# Tuning a nanobody against an archaeal helix-turn-helix protein

A phenylalanine sits between two prolines on a loop of our target, offering a binder an aromatic ring to settle against. The target is an HTH iclR-type domain-containing protein from a Candidatus Bathyarchaeota archaeon, possibly just one domain of it.

Target sequence: MIKRRNIWRELEVGFGGGSKFRILLHLALHHKEAHTKYSLVRATGLRTPTVGEYLRTLVKLGWVKEYPFTPRTYQINIDHIVVKCFIDFLEKIKNIKGLATQ

Starting nanobody: QVQLQESGGGLVQAGGSLRLSCAVSGSTLRPDNMGWYRQAPGKQREFVASISLEGKTNYRDSVKGRFTISRDNAKNTVYLQMNSLKPEDTAVYYCNALIEIPDDPGRFRNYWGQGTQVTVSS

Modelled complex:
Amino acid sequence: MIKRRNIWRELEVGFGGGSKFRILLHLALHHKEAHTKYSLVRATGLRTPTVGEYLRTLVKLGWVKEYPFTPRTYQINIDHIVVKCFIDFLEKIKNIKGLATQ
Amino acid sequence: QVQLQESGGGLVQAGGSLRLSCAVSGSTLRPDNMGWYRQAPGKQREFVASISLEGKTNYRDSVKGRFTISRDNAKNTVYLQMNSLKPEDTAVYYCNALIEIPDDPGRFRNYWGQGTQVTVSS
């Protein structure tokens, strides 16, 4: 019963961004990778239109780079200062011993 | 270890031609996409052309009809034939390869070459 929560779920709930936060979190935790929309749908469990809409928002903010080729992929933009700070925050959380990071 | 090696850059007069090559080594998978970007002094890196494993191409509008991208899958090599060169094409040209992470469908890594200088004089 107590194994269902982990720190990433706690961040989702605590920041109040709703389930779309999973998209940003996944991209940031895997910041060295480019992702198709469908791999993000699989990773987050969100519906395709929801993933697509939020990706467009993140691209507009400059937080995510879109490579609109074949295949179309998305990667978090580590050159954006807010993104860099967010990744640093996540890395610090990952390095805390005793946390259930899954 | 994946490595991208560009070649074929140089100095050419306006109206001339150059052929860039980029070979990918150290990968067990063929790139799903290969391409070229360029960066002129004081400007951001910009897309030039791309080609998928199946041969689908994309071009920046300003190079359409003058540049042709192709690939040789047996050699893991991409080519950029640049014709009717203009001084505005002067830049460092960077090769790019998009390679799927083994056993993780839909997740990729982008690899970049170190760049080759193309200079077009008037």

Every structure here comes from a model, and every effect on binding is a prediction from scoring it, not a measurement. Numbering runs sequentially along each chain, with no antibody scheme.

That phenylalanine is target F69. At the start, the nanobody's framework and CDR2 rest against it, while CDR3 reaches across to the target's H30–T36 loop. Each step makes one swap in the working design, the best nanobody so far.

## Step 1: F108W

In CDR3, F108 packs against target T36, P71 and T73 and forms a backbone hydrogen bond with A34. With tryptophan here, predicted binding is weaker. The variant has no reliable pose, but the double ring may be too bulky for this spot.

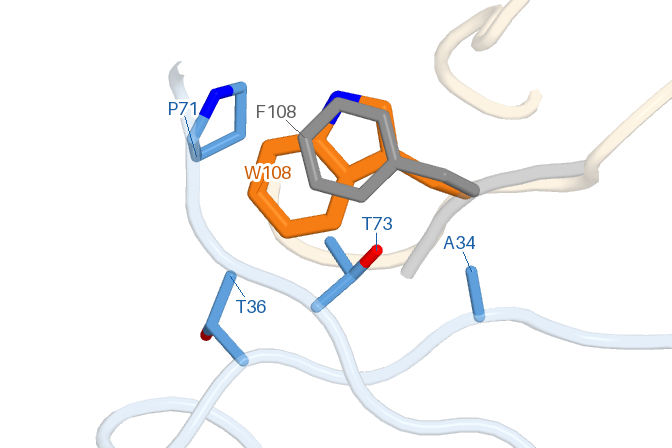
F108W near target A34, T36, P71 and T73, with the old side chain gray, the new one orange and the target's residues blue. The close-ups each come from a single predicted structure, whose polar contacts are dashed; only those that persist from model to model count as bonds in the text.

## Step 2: R107G

Next door, R107 forms a salt bridge with target E33, and both hydrogen-bonds to and leans on H30. Glycine is predicted to impair binding severely, and the model cannot place the variant with confidence. Losing the side chain forfeits the charge pairing and probably loosens CDR3.

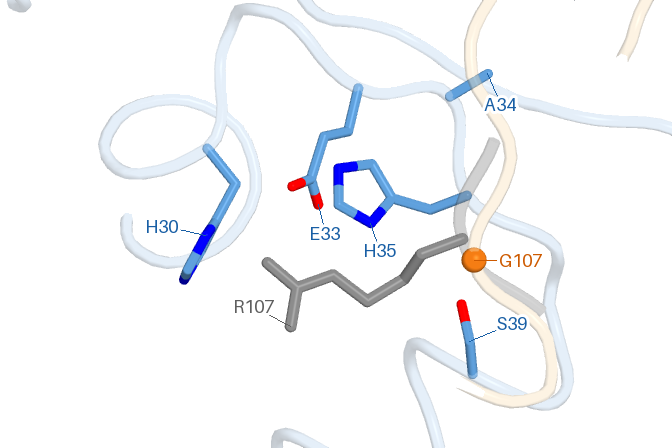
R107G with target H30, E33, A34, H35 and S39.

## Step 3: S52Q

The small CDR2 residue S52 lies against target T70. The glutamine version is far inferior by the score, with no dependable pose. A longer side chain plausibly runs out of room here.

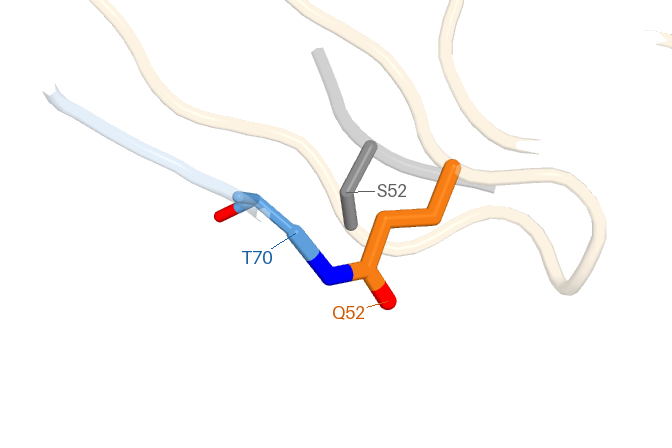
S52Q beside target T70.

## Step 4: R109K

R109 in CDR3 only grazes target K32 and E33. Lysine keeps the charge, and the predicted effect is negative.

K109 has no lasting target contact. Elsewhere, nanobody F47 trades target F69 for P68, Y37 meets target Y67, and N58 hydrogen-bonds to target T70. These shifts do not clearly explain the drop.

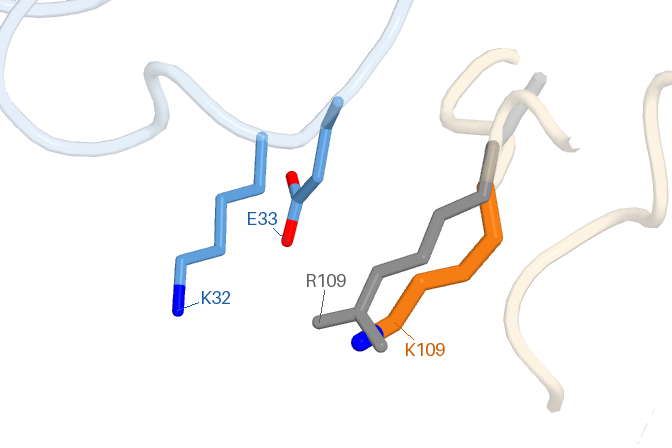
R109K near target K32 and E33.

## Step 5: F108I

Isoleucine replaces the ring that rests on target T36, P71 and T73. The result is expected to be a much weaker binder, and its pose is uncertain. A branched aliphatic chain is still hydrophobic, but probably cannot reproduce the ring's flat face.

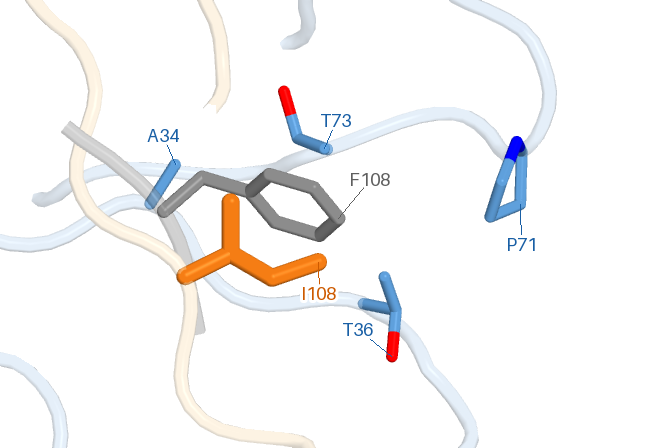
F108I among target A34, T36, P71 and T73.

## Step 6: L98I

L98 in CDR3 packs against target P71. Its isomer isoleucine is predicted to impair binding sharply. No trustworthy pose emerges, though moving the branch closer to the backbone may spoil a close fit.

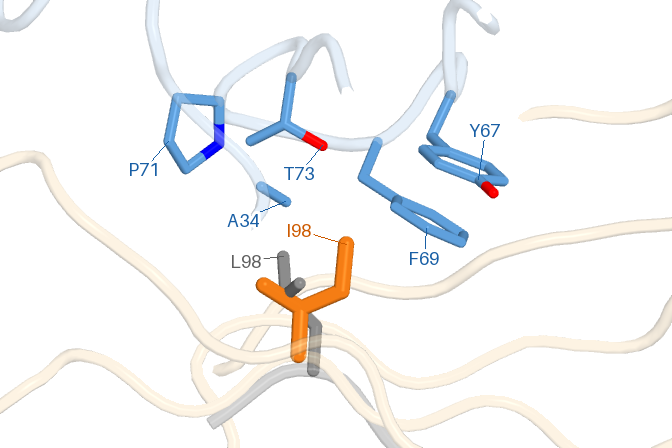
L98I with target A34, Y67, F69, P71 and T73.

## Step 7: N110D

N110, late in CDR3, brushes target A34, Y67 and Q75. With aspartate, predicted binding is far weaker and the model settles on no convincing arrangement. A negative charge may be costly to shield from water here, especially with target E33 nearby.

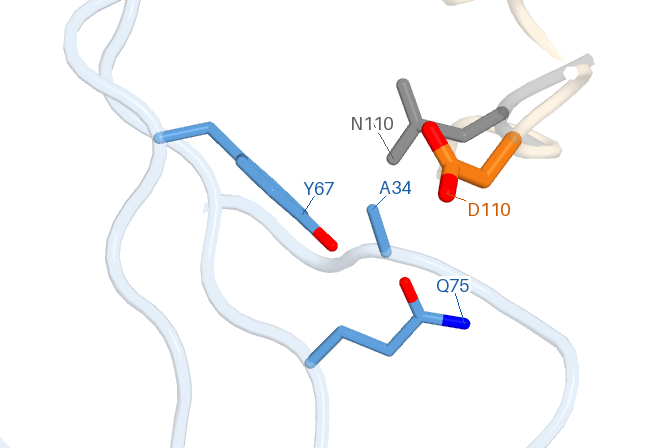
N110D near target A34, Y67 and Q75.

## Step 8: F108L

This swap puts leucine in place of the ring against target T36, P71 and T73. The predicted effect is strongly negative, again without a reliable pose. Together with isoleucine, it suggests that hydrophobicity alone is not enough at 108.

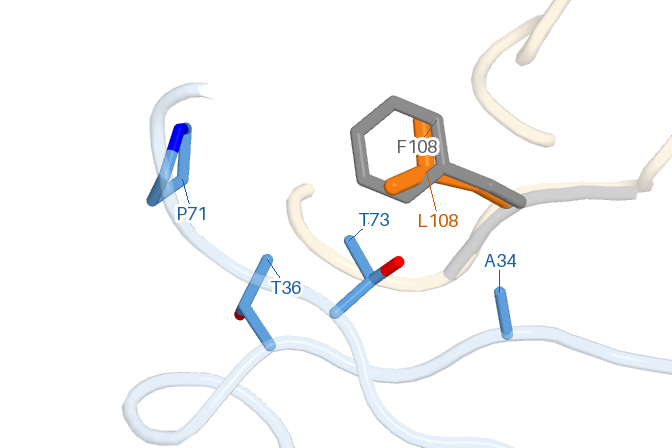
F108L against target A34, T36, P71 and T73.

## Step 9: K56L

K56 in CDR2 makes only glancing contact with target T70. Leucine leaves the design far inferior by the score. The pose is uncertain, and so faint a starting contact does not account for so large a loss.

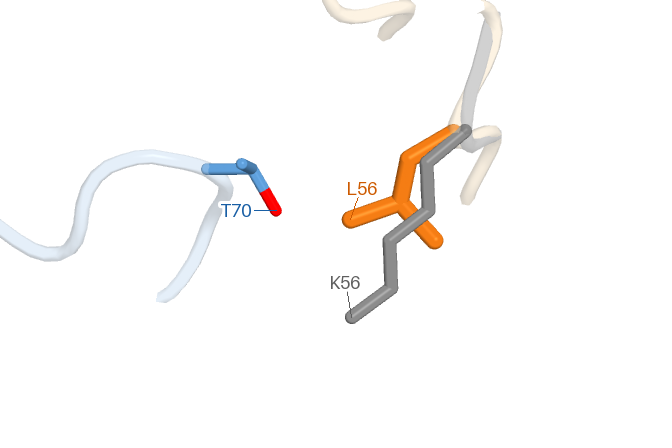
K56L near target T70, with the variant laid onto the earlier design's pose.

## Step 10: N96I

N96, at the base of CDR3, has no consistent contact with the target. Isoleucine is predicted to improve binding, and N96I enters the working design.

I96 packs against target F69, probably giving the ring a better nonpolar partner than an amide could. The surroundings rearrange too: nanobody Y37 meets target Y67, F47 moves from target F69 to P68, and S50 hydrogen-bonds to the P68 backbone. L98 and F108 both let go of target P71.

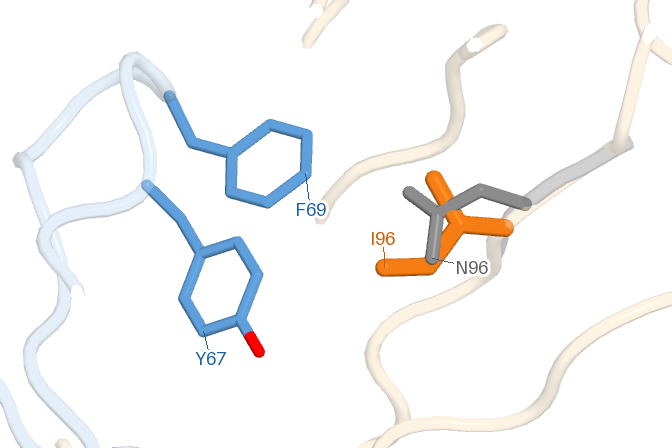
N96I beside target Y67 and F69.

## Step 11: N110I

In the new working design, N110 hydrogen-bonds to target Q75. The isoleucine variant is superior by the score, so this swap is carried forward too.

I110 gives up the hydrogen bond but packs against target E33, A34, Y67 and Q75, while nanobody F47 regains target F69. This patch seems to value nonpolar cover over polar bonding, which also fits the aspartate result.

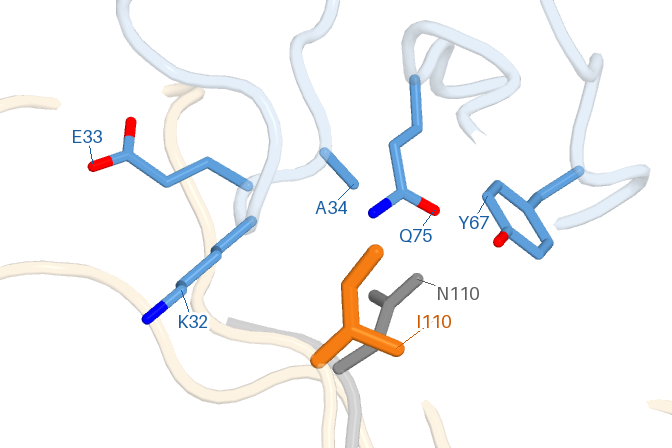
N110I with target K32, E33, A34, Y67 and Q75.

## Step 12: F108Y

F108 now lies against target A34, T36 and T73, still with its backbone bond to A34. Tyrosine leaves predicted binding about the same, and phenylalanine stays.

Y108 retains the bond and the packing on A34 and T73, though not T36. A single six-membered ring appears to be what suits this position.

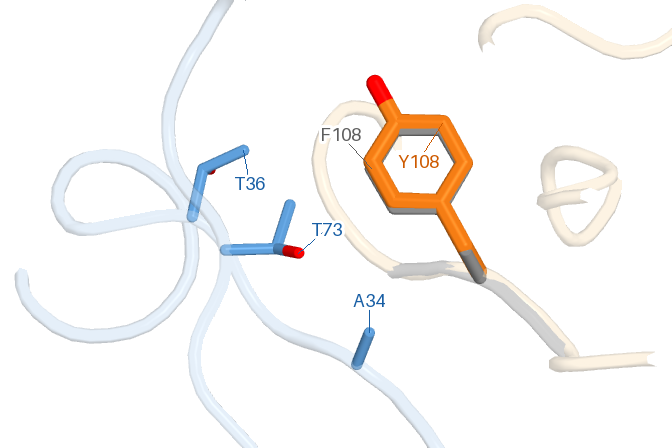
F108Y among target A34, T36 and T73.

## Step 13: S52A

By now S52 only skims target T70. Alanine is level with it by the score and is not adopted. A52 skims T70 just as lightly. Given the glutamine result, small size probably matters more than the hydroxyl.

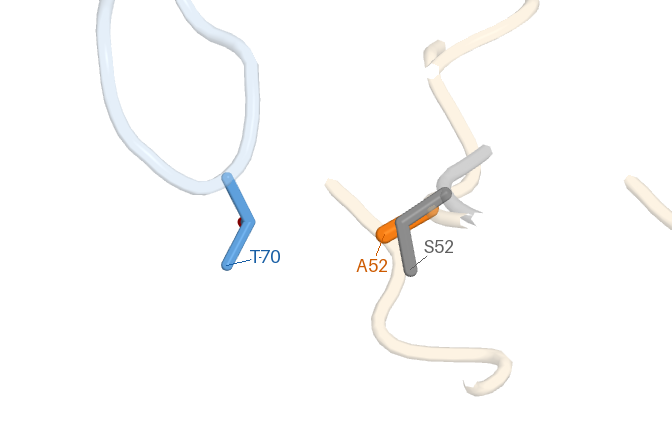
S52A beside target T70.

## Step 14: F108D

Aspartate takes the place of the ring on target A34, T36 and T73. This variant is expected to be a weaker binder.

The backbone bond to A34 survives, but the packing disappears, and nanobody G106 loses its hydrogen bond to target S39. The ring may help seat the neighboring backbone as well as covering the target.

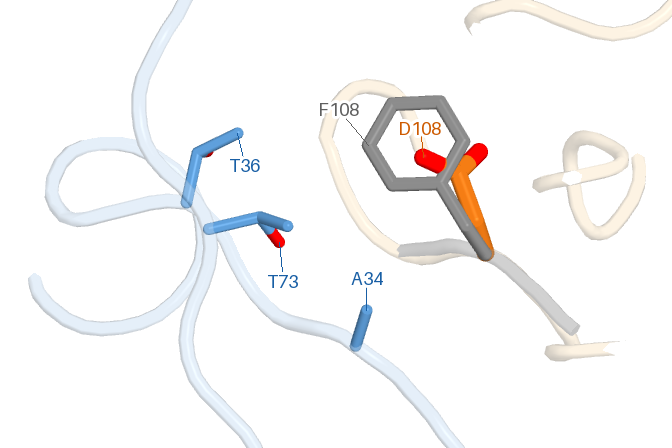
F108D with target A34, T36 and T73.

## Step 15: D104H

D104 in CDR3 sits at the fringe of the interface, just reaching target R42. With histidine, predicted binding is stronger, and D104H joins the working design.

H104 makes no persistent target contact, so the contacts do not explain the gain. An effect on the loop's own shape is one possibility.

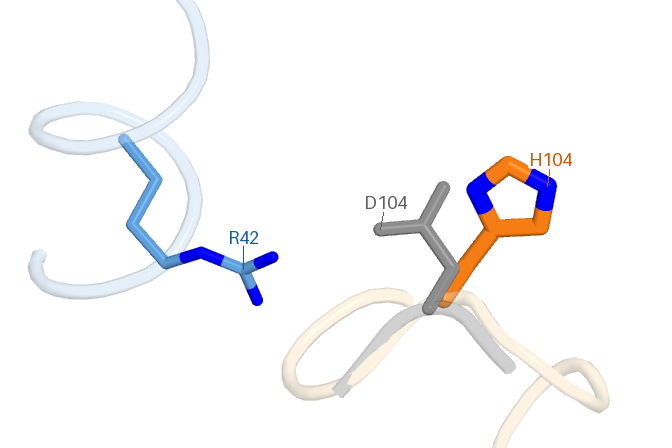
D104H near target R42.

## Step 16: I101L

I101 in CDR3 rests against target E33. The predicted effect of leucine is neutral, so isoleucine remains. L101 packs on E33 too, although nanobody L98 loses a contact with target A34. Branching seems to matter little at 101.

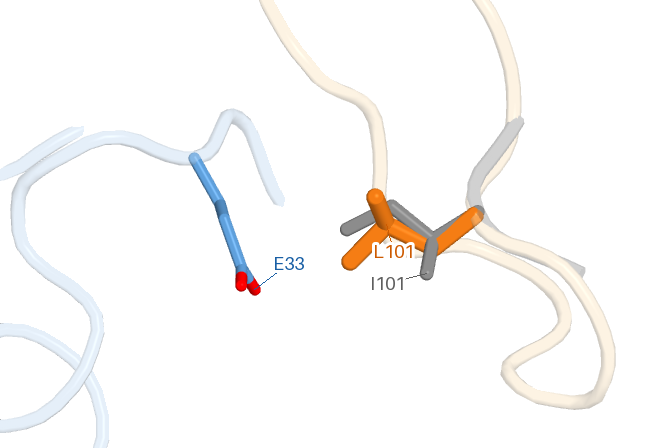
I101L against target E33.

## Step 17: S52A

The alanine swap returns, now alongside H104, with S52 still lightly touching target T70. Predicted binding is essentially unchanged, and serine stays. A52 makes the same faint contact, further suggesting that the hydroxyl contributes little.

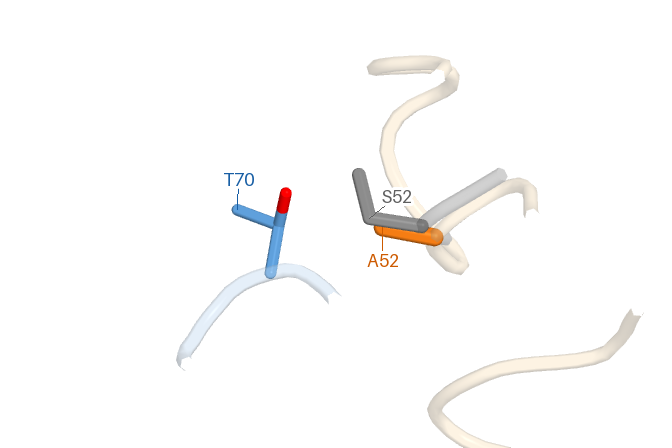
S52A next to target T70.

## Step 18: R107S

R107 holds its salt bridge to target E33 and hydrogen bond to H30, and packs on both H30 and H35. Serine is predicted to impair binding.

S107 hydrogen-bonds to H35 but loses the arginine's other interactions, and nanobody L98 and F108 stop packing on target A34. Like glycine, serine probably lacks the reach and charge this loop favors.

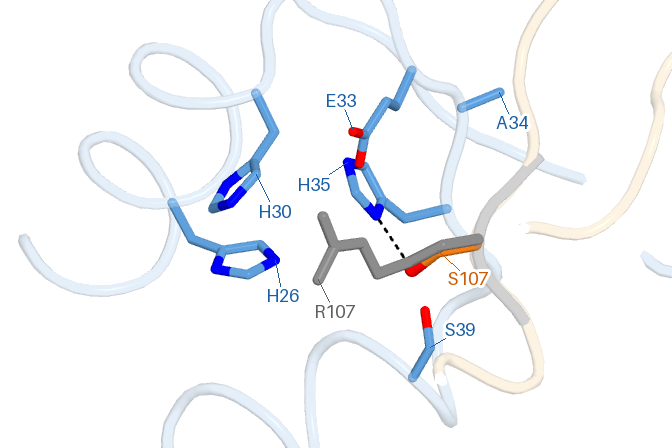
R107S with target H26, H30, E33, A34, H35 and S39.

## Step 19: R109K

In the current working design, R109 scarcely reaches target E33. Lysine is about equal by the score and is not kept. K109 again has no steady contact. The same swap fared worse in step 4, so its effect seems to depend on the surrounding design.

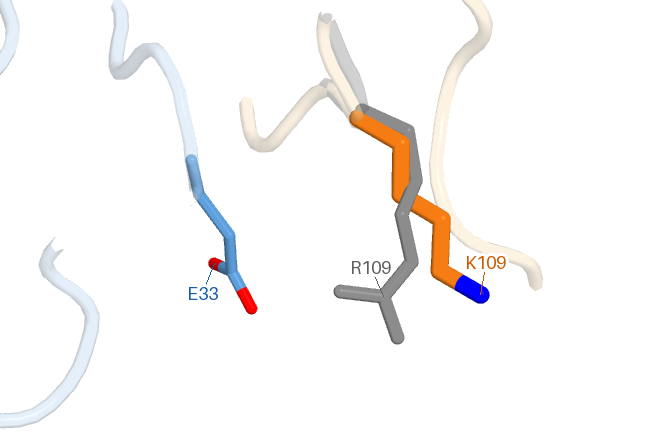
R109K near target E33.

## The resulting design: N96I/D104H/N110I

The best design carries N96I/D104H/N110I. It is expected to be a much stronger binder than the starting nanobody, and its interface is modelled with confidence.

Final nanobody: QVQLQESGGGLVQAGGSLRLSCAVSGSTLRPDNMGWYRQAPGKQREFVASISLEGKTNYRDSVKGRFTISRDNAKNTVYLQMNSLKPEDTAVYYCIALIEIPDHPGRFRIYWGQGTQVTVSS

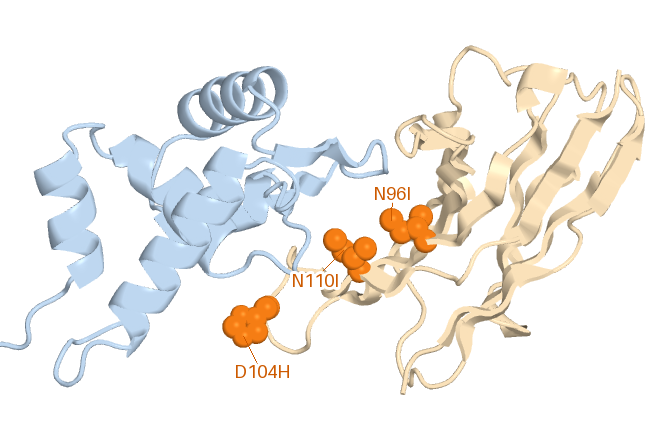
The whole final complex, with the target pale blue, the nanobody pale orange and the side chains that differ from the start as orange spheres.

## What this target wants

The predictions favor nonpolar cover for target Y67 and F69. Nanobody Y37, F47, I96 and L98 supply much of it, and I110 extends it toward target A34 and Q75. Isoleucine is preferred to asparagine at both 96 and 110, while leucine is preferred to isoleucine at 98. Around this core, nanobody N33, S50 and N58 hydrogen-bond to target P68 or T70.

Along the target's H30–T36 loop, the models favor arginine at nanobody position 107, pairing with E33, and phenylalanine or tyrosine at 108. The backbones of G106 and F108 bond to target T36 and A34. Position 101 accepts isoleucine or leucine, and 52 does well with a small residue, serine or alanine. Histidine at 104 and lysine at 56 are favored over the alternatives tried, for reasons the contacts leave open.

The predictions argue against shortening R107, placing tryptophan, an aliphatic chain or aspartate at 108, crowding 52 with glutamine, or putting a negative charge at 110.